# Mutating a nanobody against the endonuclease VapC

The target is the tRNA(fMet)-specific endonuclease VapC from Methanobacteriaceae: MIFIDTGFIVGLVDSNDQWHNHAASLVSKINNEKRVICNAVIIESLNTIGKRLGSEAIKQLYINLKENFIIYNENRALYDKAVSTQIKYGGKLSLADSIIIEIMKELNITKIVSFDHHFDNKEKIVRIAH

The starting binder was this nanobody (VHH), numbered sequentially along its chain: QVQLVESGGGLVQPGGSLRLSCAASGFTFANISMNWYRQVPGQGLEWVTSISNKGGTNYADSVKGRFTVSRDNPKSTVSLQMNSLKPEDTGVYYCMAIIFSANNLFHWGQGTQVTVSS

Co-folded model of the target and the binder:
Amino acid sequence: MIFIDTGFIVGLVDSNDQWHNHAASLVSKINNEKRVICNAVIIESLNTIGKRLGSEAIKQLYINLKENFIIYNENRALYDKAVSTQIKYGGKLSLADSIIIEIMKELNITKIVSFDHHFDNKEKIVRIAH
Amino acid sequence: QVQLVESGGGLVQPGGSLRLSCAASGFTFANISMNWYRQVPGQGLEWVTSISNKGGTNYADSVKGRFTVSRDNPKSTVSLQMNSLKPEDTGVYYCMAIIFSANNLFHWGQGTQVTVSS
Repeated sequence: MIFIDTGFIVGLVDSNDQWHNHAASLVSKINNEKRVICNAVIIESLNTIGKRLGSEAIKQLYINLKENFIIYNENRALYDKAVSTQIKYGGKLSLADSIIIEIMKELNITKIVSFDHHFDNKEKIVRIAH
Repeated sequence: QVQLVESGGGLVQPGGSLRLSCAASGFTFANISMNWYRQVPGQGLEWVTSISNKGGTNYADSVKGRFTVSRDNPKSTVSLQMNSLKPEDTGVYYCMAIIFSANNLFHWGQGTQVTVSS
């Protein structure tokens, strides 16, 4: 299994995104993997794509996220752990990044496709960005 | 319905050249970035090159300086000029488009075989 963050999804979907060509080049690394996202990733992706590309893009992206990814639904116990992780790192991590870290721990996922350097040197995480 | 059809593969000697073509239909080609991938024997699927809707190109390190990607928007085609071919370039070459307006994000052609051998 591999975790997918918002930056990769937005990079794939928006052909004008600075990461579009990088995201396209990484498809082979995820093509045969069970791909995991969470509600925080869905929220961020739809908000970003909706602002850039409008309502029809929101509809299509939401359908595609449901069809092509395993969705982890974060509960309160996960939020409690994520807040503790955010505090552990002095508030330098976003809550969304802290949620992702805790999901990856719970599911024993070590790989994330992300253009976010904040995952570097965190919690046995290997970031795939190339 | 999205269709991608590769052609131009064949057998060539080391140091030779081939030109692959991908004919696209079922979407607004001029708005979509196009990609070449290859399946190398005994290895996984490998990204080769991309060309953006605005003509910007990017290449895998293993093919830089030898391969050139281009697009012809009026003809809805993307082409891959492969020069100085090596045995390690042997594989099935696929064009790919990312079109999120359908249930699938990744649309692949059937592939065309390239064989580089003496």

The site was mostly helical, running from target L12 to S28 and from A57 to N68. The nanobody's CDR3 supplied hydrophobic side chains, while framework Y37 hydrogen-bonded to the target backbone at A24, S25 and V27. All structures and outcomes here are model predictions, untested in the lab.

Each mutant was made from the current lead, initially the starting design, and compared with it.

## F106L

F106L, in CDR3, was computed to be strongly unfavorable. The phenylalanine had rested against target L12 and V27, and with leucine the complex could not be modelled confidently. Hydrophobicity alone was apparently insufficient, which suggests this patch needs the ring's breadth.

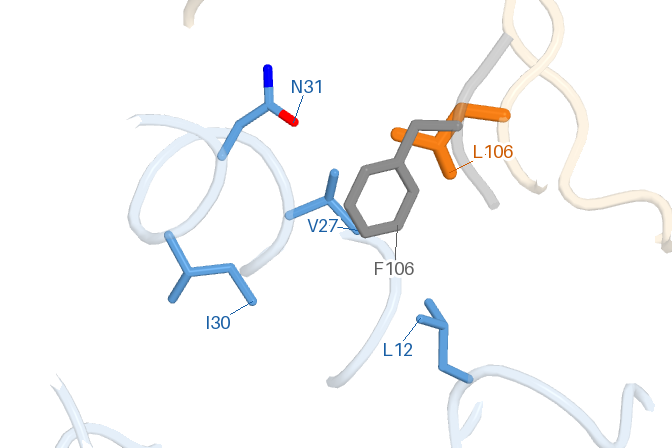
F106L near target L12, V27, I30 and N31, with the old side chain gray, the new one orange and target residues blue. These views use one predicted model apiece and draw its polar contacts as dashes; a bond that most other predictions lack is treated as absent in the text.

## N104K and F106L

Pairing N104K with F106L was also computed to be highly unfavorable. Binder N104 had only brushed target N64 and N68, and no reliable pose emerged. Since F106L had this effect alone, little could be learned about the lysine.

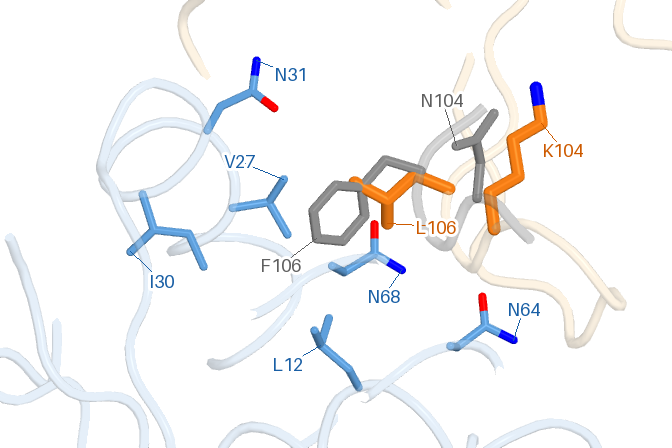
N104K and F106L near target L12, V27, N64 and N68.

## N31Y and L105N

N31Y in CDR1 with L105N in CDR3 gave a sharply unfavorable prediction. Binder N31 had grazed target S15, and L105 had leaned on target N64. Making that leucine polar may have removed useful packing, but the uncertain pose left the tyrosine equally suspect.

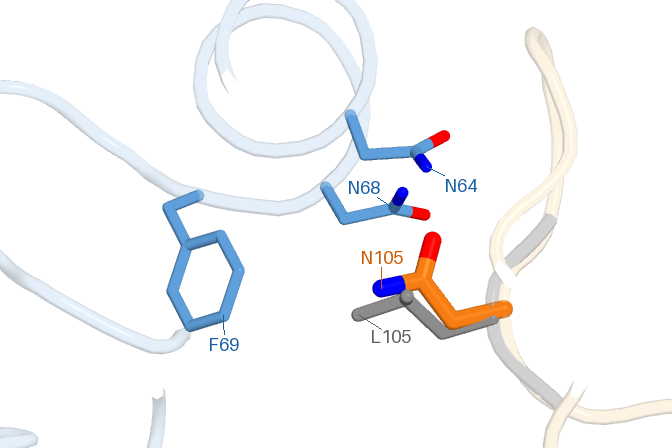
L105N, laid onto the earlier design's pose, beside target N64, N68 and F69.

## I98A

On its own, I98A was computed to be very unfavorable, with no dependable placement of the nanobody. This CDR3 isoleucine had covered target L12 and A24. Alanine's methyl group probably could not reach far enough to bury them.

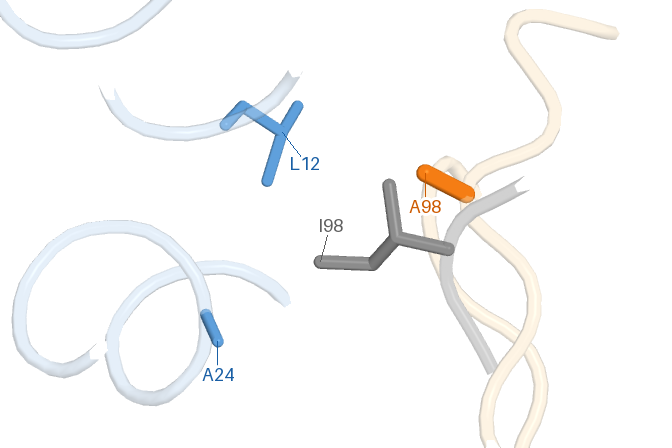
I98A with target L12 and A24.

## S101K and A102N

The CDR3 pair S101K and A102N came out strongly unfavorable in the prediction. Binder S101 had skimmed target Q60, and the A102 backbone had hydrogen-bonded to target N64. Larger side chains may have disturbed the loop, though the pose was too uncertain to tell.

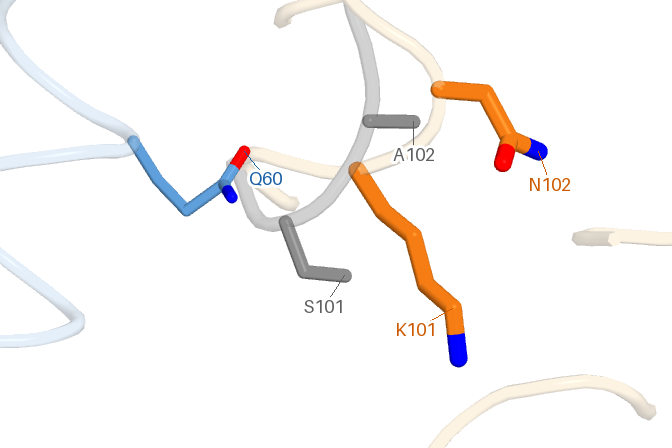
S101K and A102N near target Q60.

## N104G and L105F

N104G with L105F was computed to be markedly unfavorable. The asparagine had lain lightly against target N64 and N68, and the leucine more closely against N64. No trustworthy structure emerged to distinguish added flexibility from added bulk as the cause.

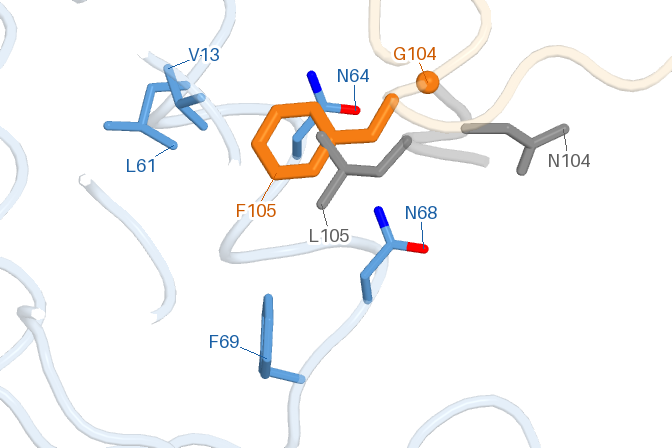
N104G and L105F near target V13, L61, N64, N68 and F69.

## S33G

S33G, in CDR1, was computed to be strongly favorable, and it became the current lead. The serine's hydrogen bond to target H20 disappeared, leaving glycine in faint contact with target S15 and H20.

Elsewhere, the binder's N31 backbone gained a hydrogen bond to target S15, Y37 gained one to the target S28 backbone, and S50 settled against target N21. Removing the side chain may have let the whole face seat better, outweighing the lost bond.

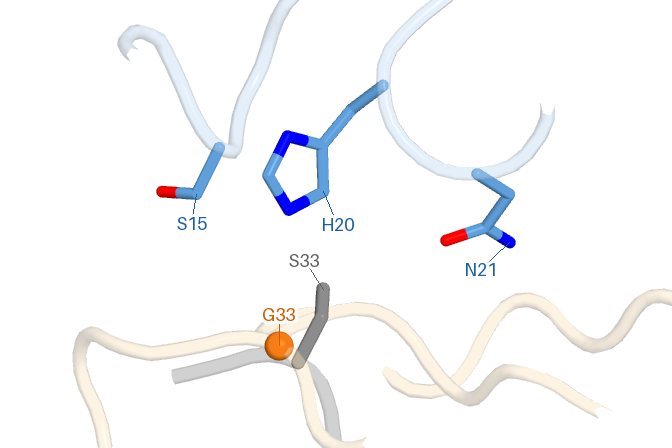
S33G beside target S15, H20 and N21.

## S50Q and S52R

In CDR2, S50Q with S52R was computed to be deeply unfavorable. Binder S50 had sat against target N21, with S52 just within reach of it. The longer side chains might have crowded this spot, but no credible pose was available to show it.

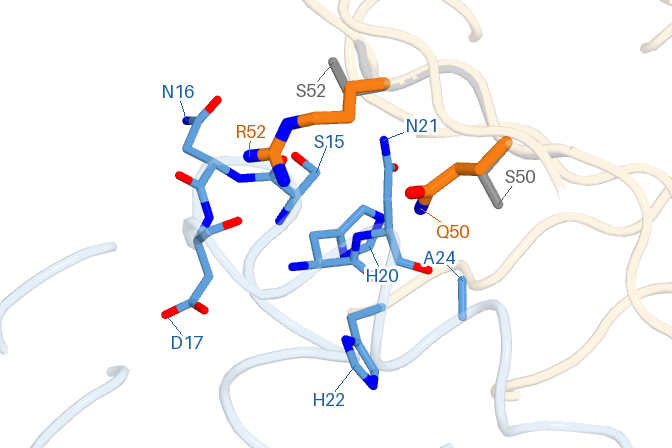
S50Q and S52R, laid onto the earlier design's pose, near target S15, N16, H20 and N21.

## G33Q and I98F

A strongly unfavorable prediction followed G33Q with I98F, and the docking became uncertain. The glycine had lain near target S15 and H20, and the isoleucine against target L12 and A24. Both mutations added bulk, so either could have obstructed the fit.

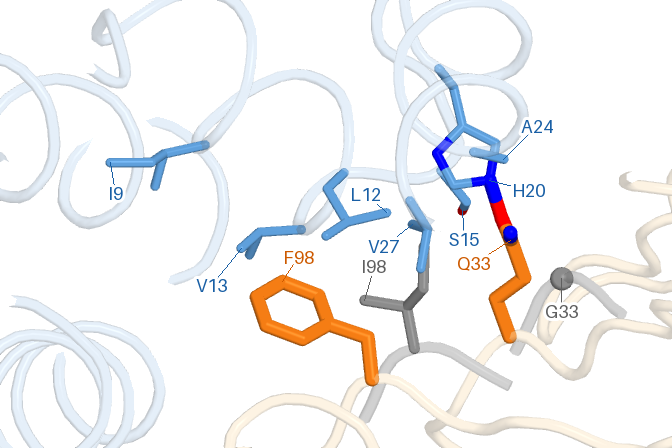
G33Q and I98F near target L12, S15, H20 and A24.

## M96G and N104Q

M96G with N104Q was computed to be very unfavorable. Glycine removed the CDR3 methionine side chain that had covered target V27, while glutamine lengthened a residue only marginally touching target N64 and N68. Lost hydrophobic packing is plausible, though the pose was unreliable and neither mutation was tried alone.

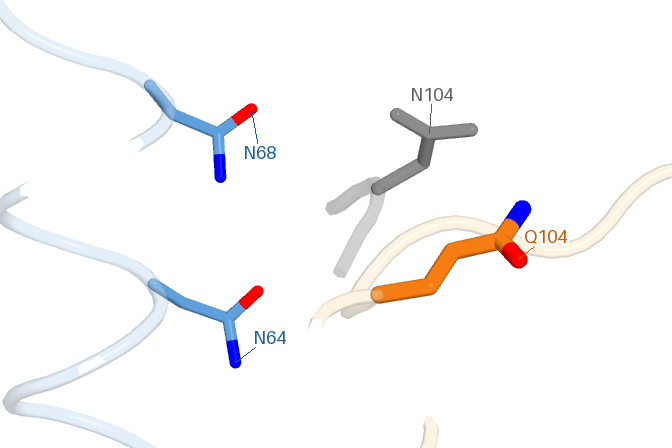
N104Q with target N64 and N68.

## S52N and F100I

Together, S52N and F100I were computed to be favorable, and both joined the current lead. Isoleucine kept the phenylalanine's packing with target V13 and Q60 and its backbone hydrogen bond to N64, but gave up packing with A57, L61 and N64.

Binder N52 lightly touched target S15 and H20 as well as N21, and neighboring N53 came to rest against S15. A better CDR2 fit may have contributed, but the credit belongs to the pair.

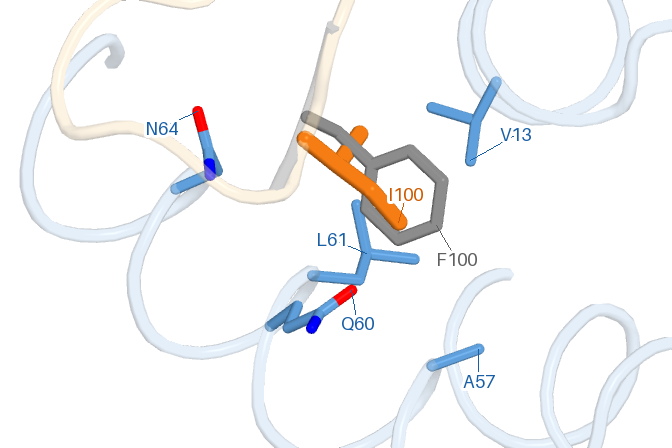
F100I among target V13, A57, Q60, L61 and N64.

## G33T and S101G

G33T with S101G was computed to be highly unfavorable. Threonine hydrogen-bonded to and pressed against target H20, and the G101 backbone bonded to target N64. Binder L105 and W108 also gained hydrogen bonds.

However, the contacts that S33G had brought to binder N31, Y37 and S50 vanished. That reversal suggests a side chain at position 33 compromises the wider fit, although S101G may also have mattered.

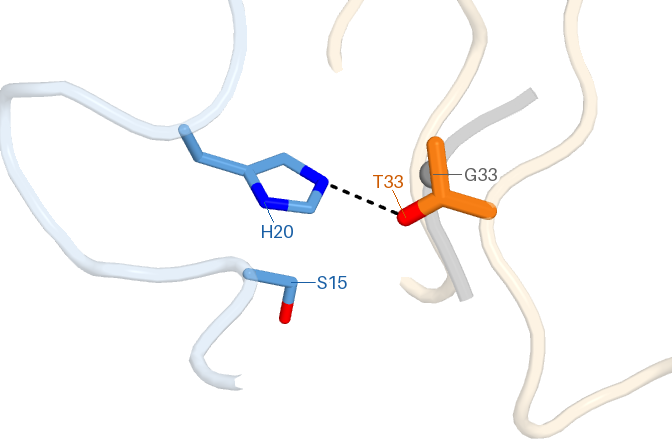
G33T beside target S15 and H20.

## I32T and N103G

The prediction for I32T with N103G was favorable, so both were carried forward. In CDR1, threonine grazed target S15 just as isoleucine had. In CDR3, G103 kept the backbone hydrogen bond to target N68 and added one to N64, while binder A102 lost its own bond there.

Binder S101 also gained packing with target Q60, and L105 with target N64. Glycine's flexibility may have helped the loop follow this helix, but its effect was not isolated.

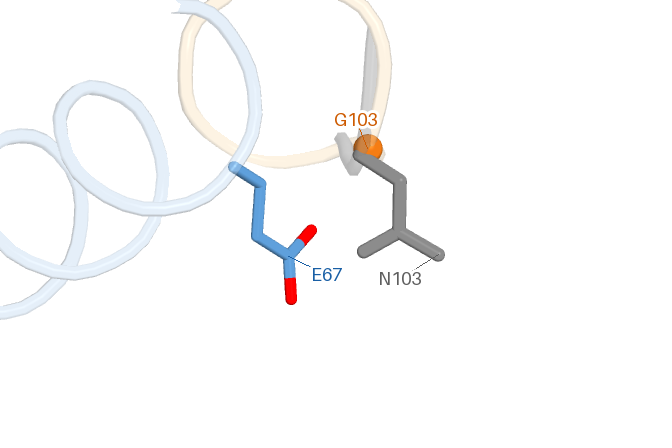
N103G near target E67.

## I98T and S101I

I98T with S101I was computed to be sharply unfavorable. The smaller, more polar threonine kept target L12 but lost A24. Isoleucine at 101 only skimmed target Q60, where serine had fitted closely, and the G103 backbone bond to target N64 disappeared. Either mutation could have loosened CDR3.

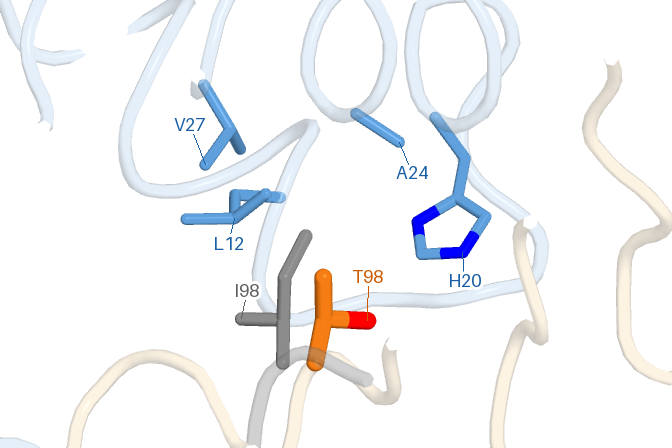
I98T near target L12, H20, A24 and V27.

## N35W and I98W

Introducing N35W and I98W was computed to be strongly unfavorable. W35, in CDR1, reached target L12, while W98 traded target A24 for V13, N64 and F69 and kept L12.

The nanobody shifted. Its N31 swapped target S15 for E56, and Y37 lost its hydrogen bonds to the target S25 and V27 backbone. The large rings seem to have made their contacts by displacing the rest of the interface.

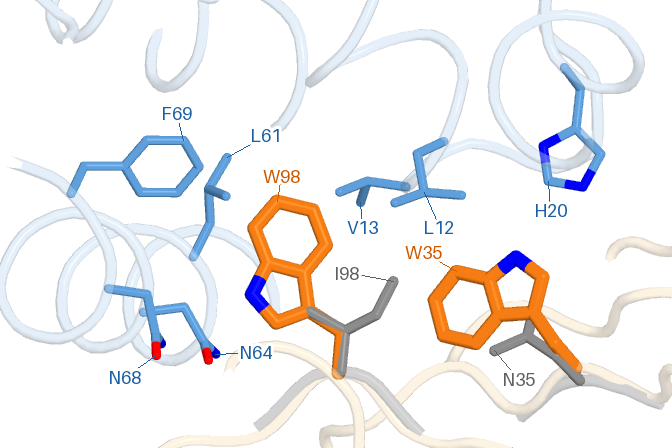
N35W and I98W, with the old binder laid onto the new pose, near target L12, V13, N64 and F69.

## T57M and F106M

For T57M with F106M, the computed effect was very unfavorable. Position 57, in CDR2, stayed in faint contact with target N21. The phenylalanine had spanned target L12, V27, I30 and N31, whereas methionine kept only V27. Binder Y37 also lost its bonds to the target S25, V27 and S28 backbone, hinting that the ring helped steady the adjacent framework.

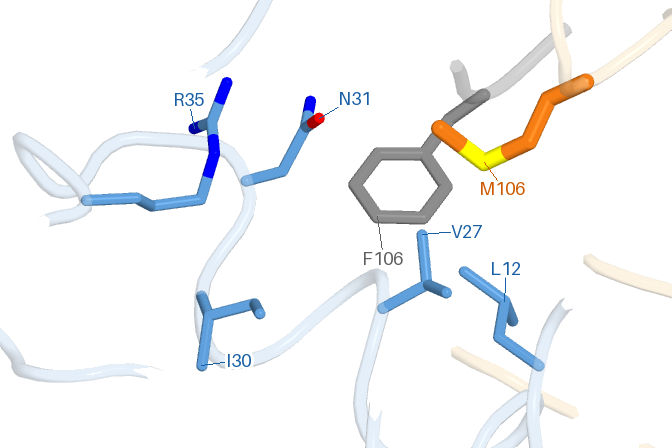
F106M near target L12, V27, I30, N31 and R35.

## S50V and F106V

S50V with F106V was computed to be markedly unfavorable. V50 met target N21 much as serine had, but V106 retained only target V27. Binder I98 lost target A24 and I100 lost target N64, despite new contacts elsewhere in CDR3. The result fits a need for the ring at 106, without clearing S50V.

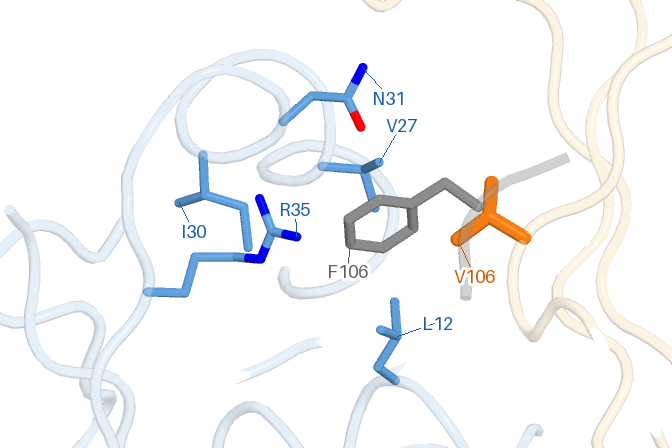
F106V near target L12, V27, I30, N31 and R35.

## What the predictions favor against VapC

The best design carried I32T, S33G, S52N, F100I and N103G: QVQLVESGGGLVQPGGSLRLSCAASGFTFANTGMNWYRQVPGQGLEWVTSINNKGGTNYADSVKGRFTVSRDNPKSTVSLQMNSLKPEDTGVYYCMAIIISAGNLFHWGQGTQVTVSS

It was computed to be far more favorable than the start, with a confidently modelled interface.

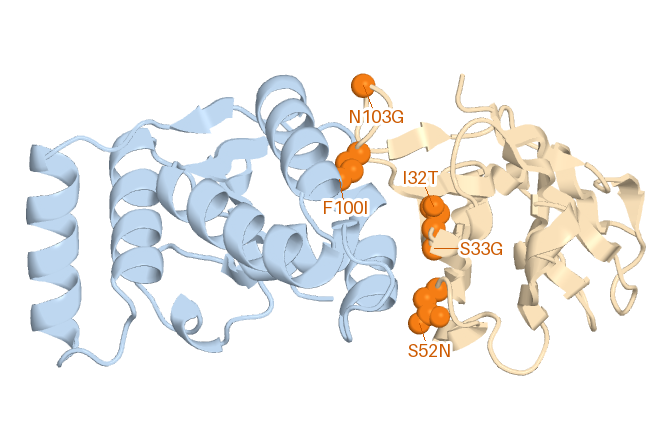
The final complex, with the target pale blue, the binder pale orange and side chains that differ from the start as orange spheres.

The predictions favor a well-fitted hydrophobic center: phenylalanine at binder 106 over target L12, V27 and I30, and isoleucine at 98 against target L12 and A24. Binder M96 and W108 also covered target V27, I100 reached target V13 and L61, and L105 met target N64, N68 and F69.

Around that center, they favor retaining hydrogen bonds: binder Y37 to the target backbone from A24 to S28, the CDR3 backbone to target N64 and N68, and binder N53 and N58 to target S15, N16 and N21. Glycine was preferred at binder 33, and a flexible 103 may also help.

The modelling argues against shrinking binder 98 or replacing F106. More tentatively, since the evidence came from paired mutations, it warns against bulk at 33, 35, 50 and 98, and against changing L105. New local contacts were a poor trade when the surrounding interface lost its fit.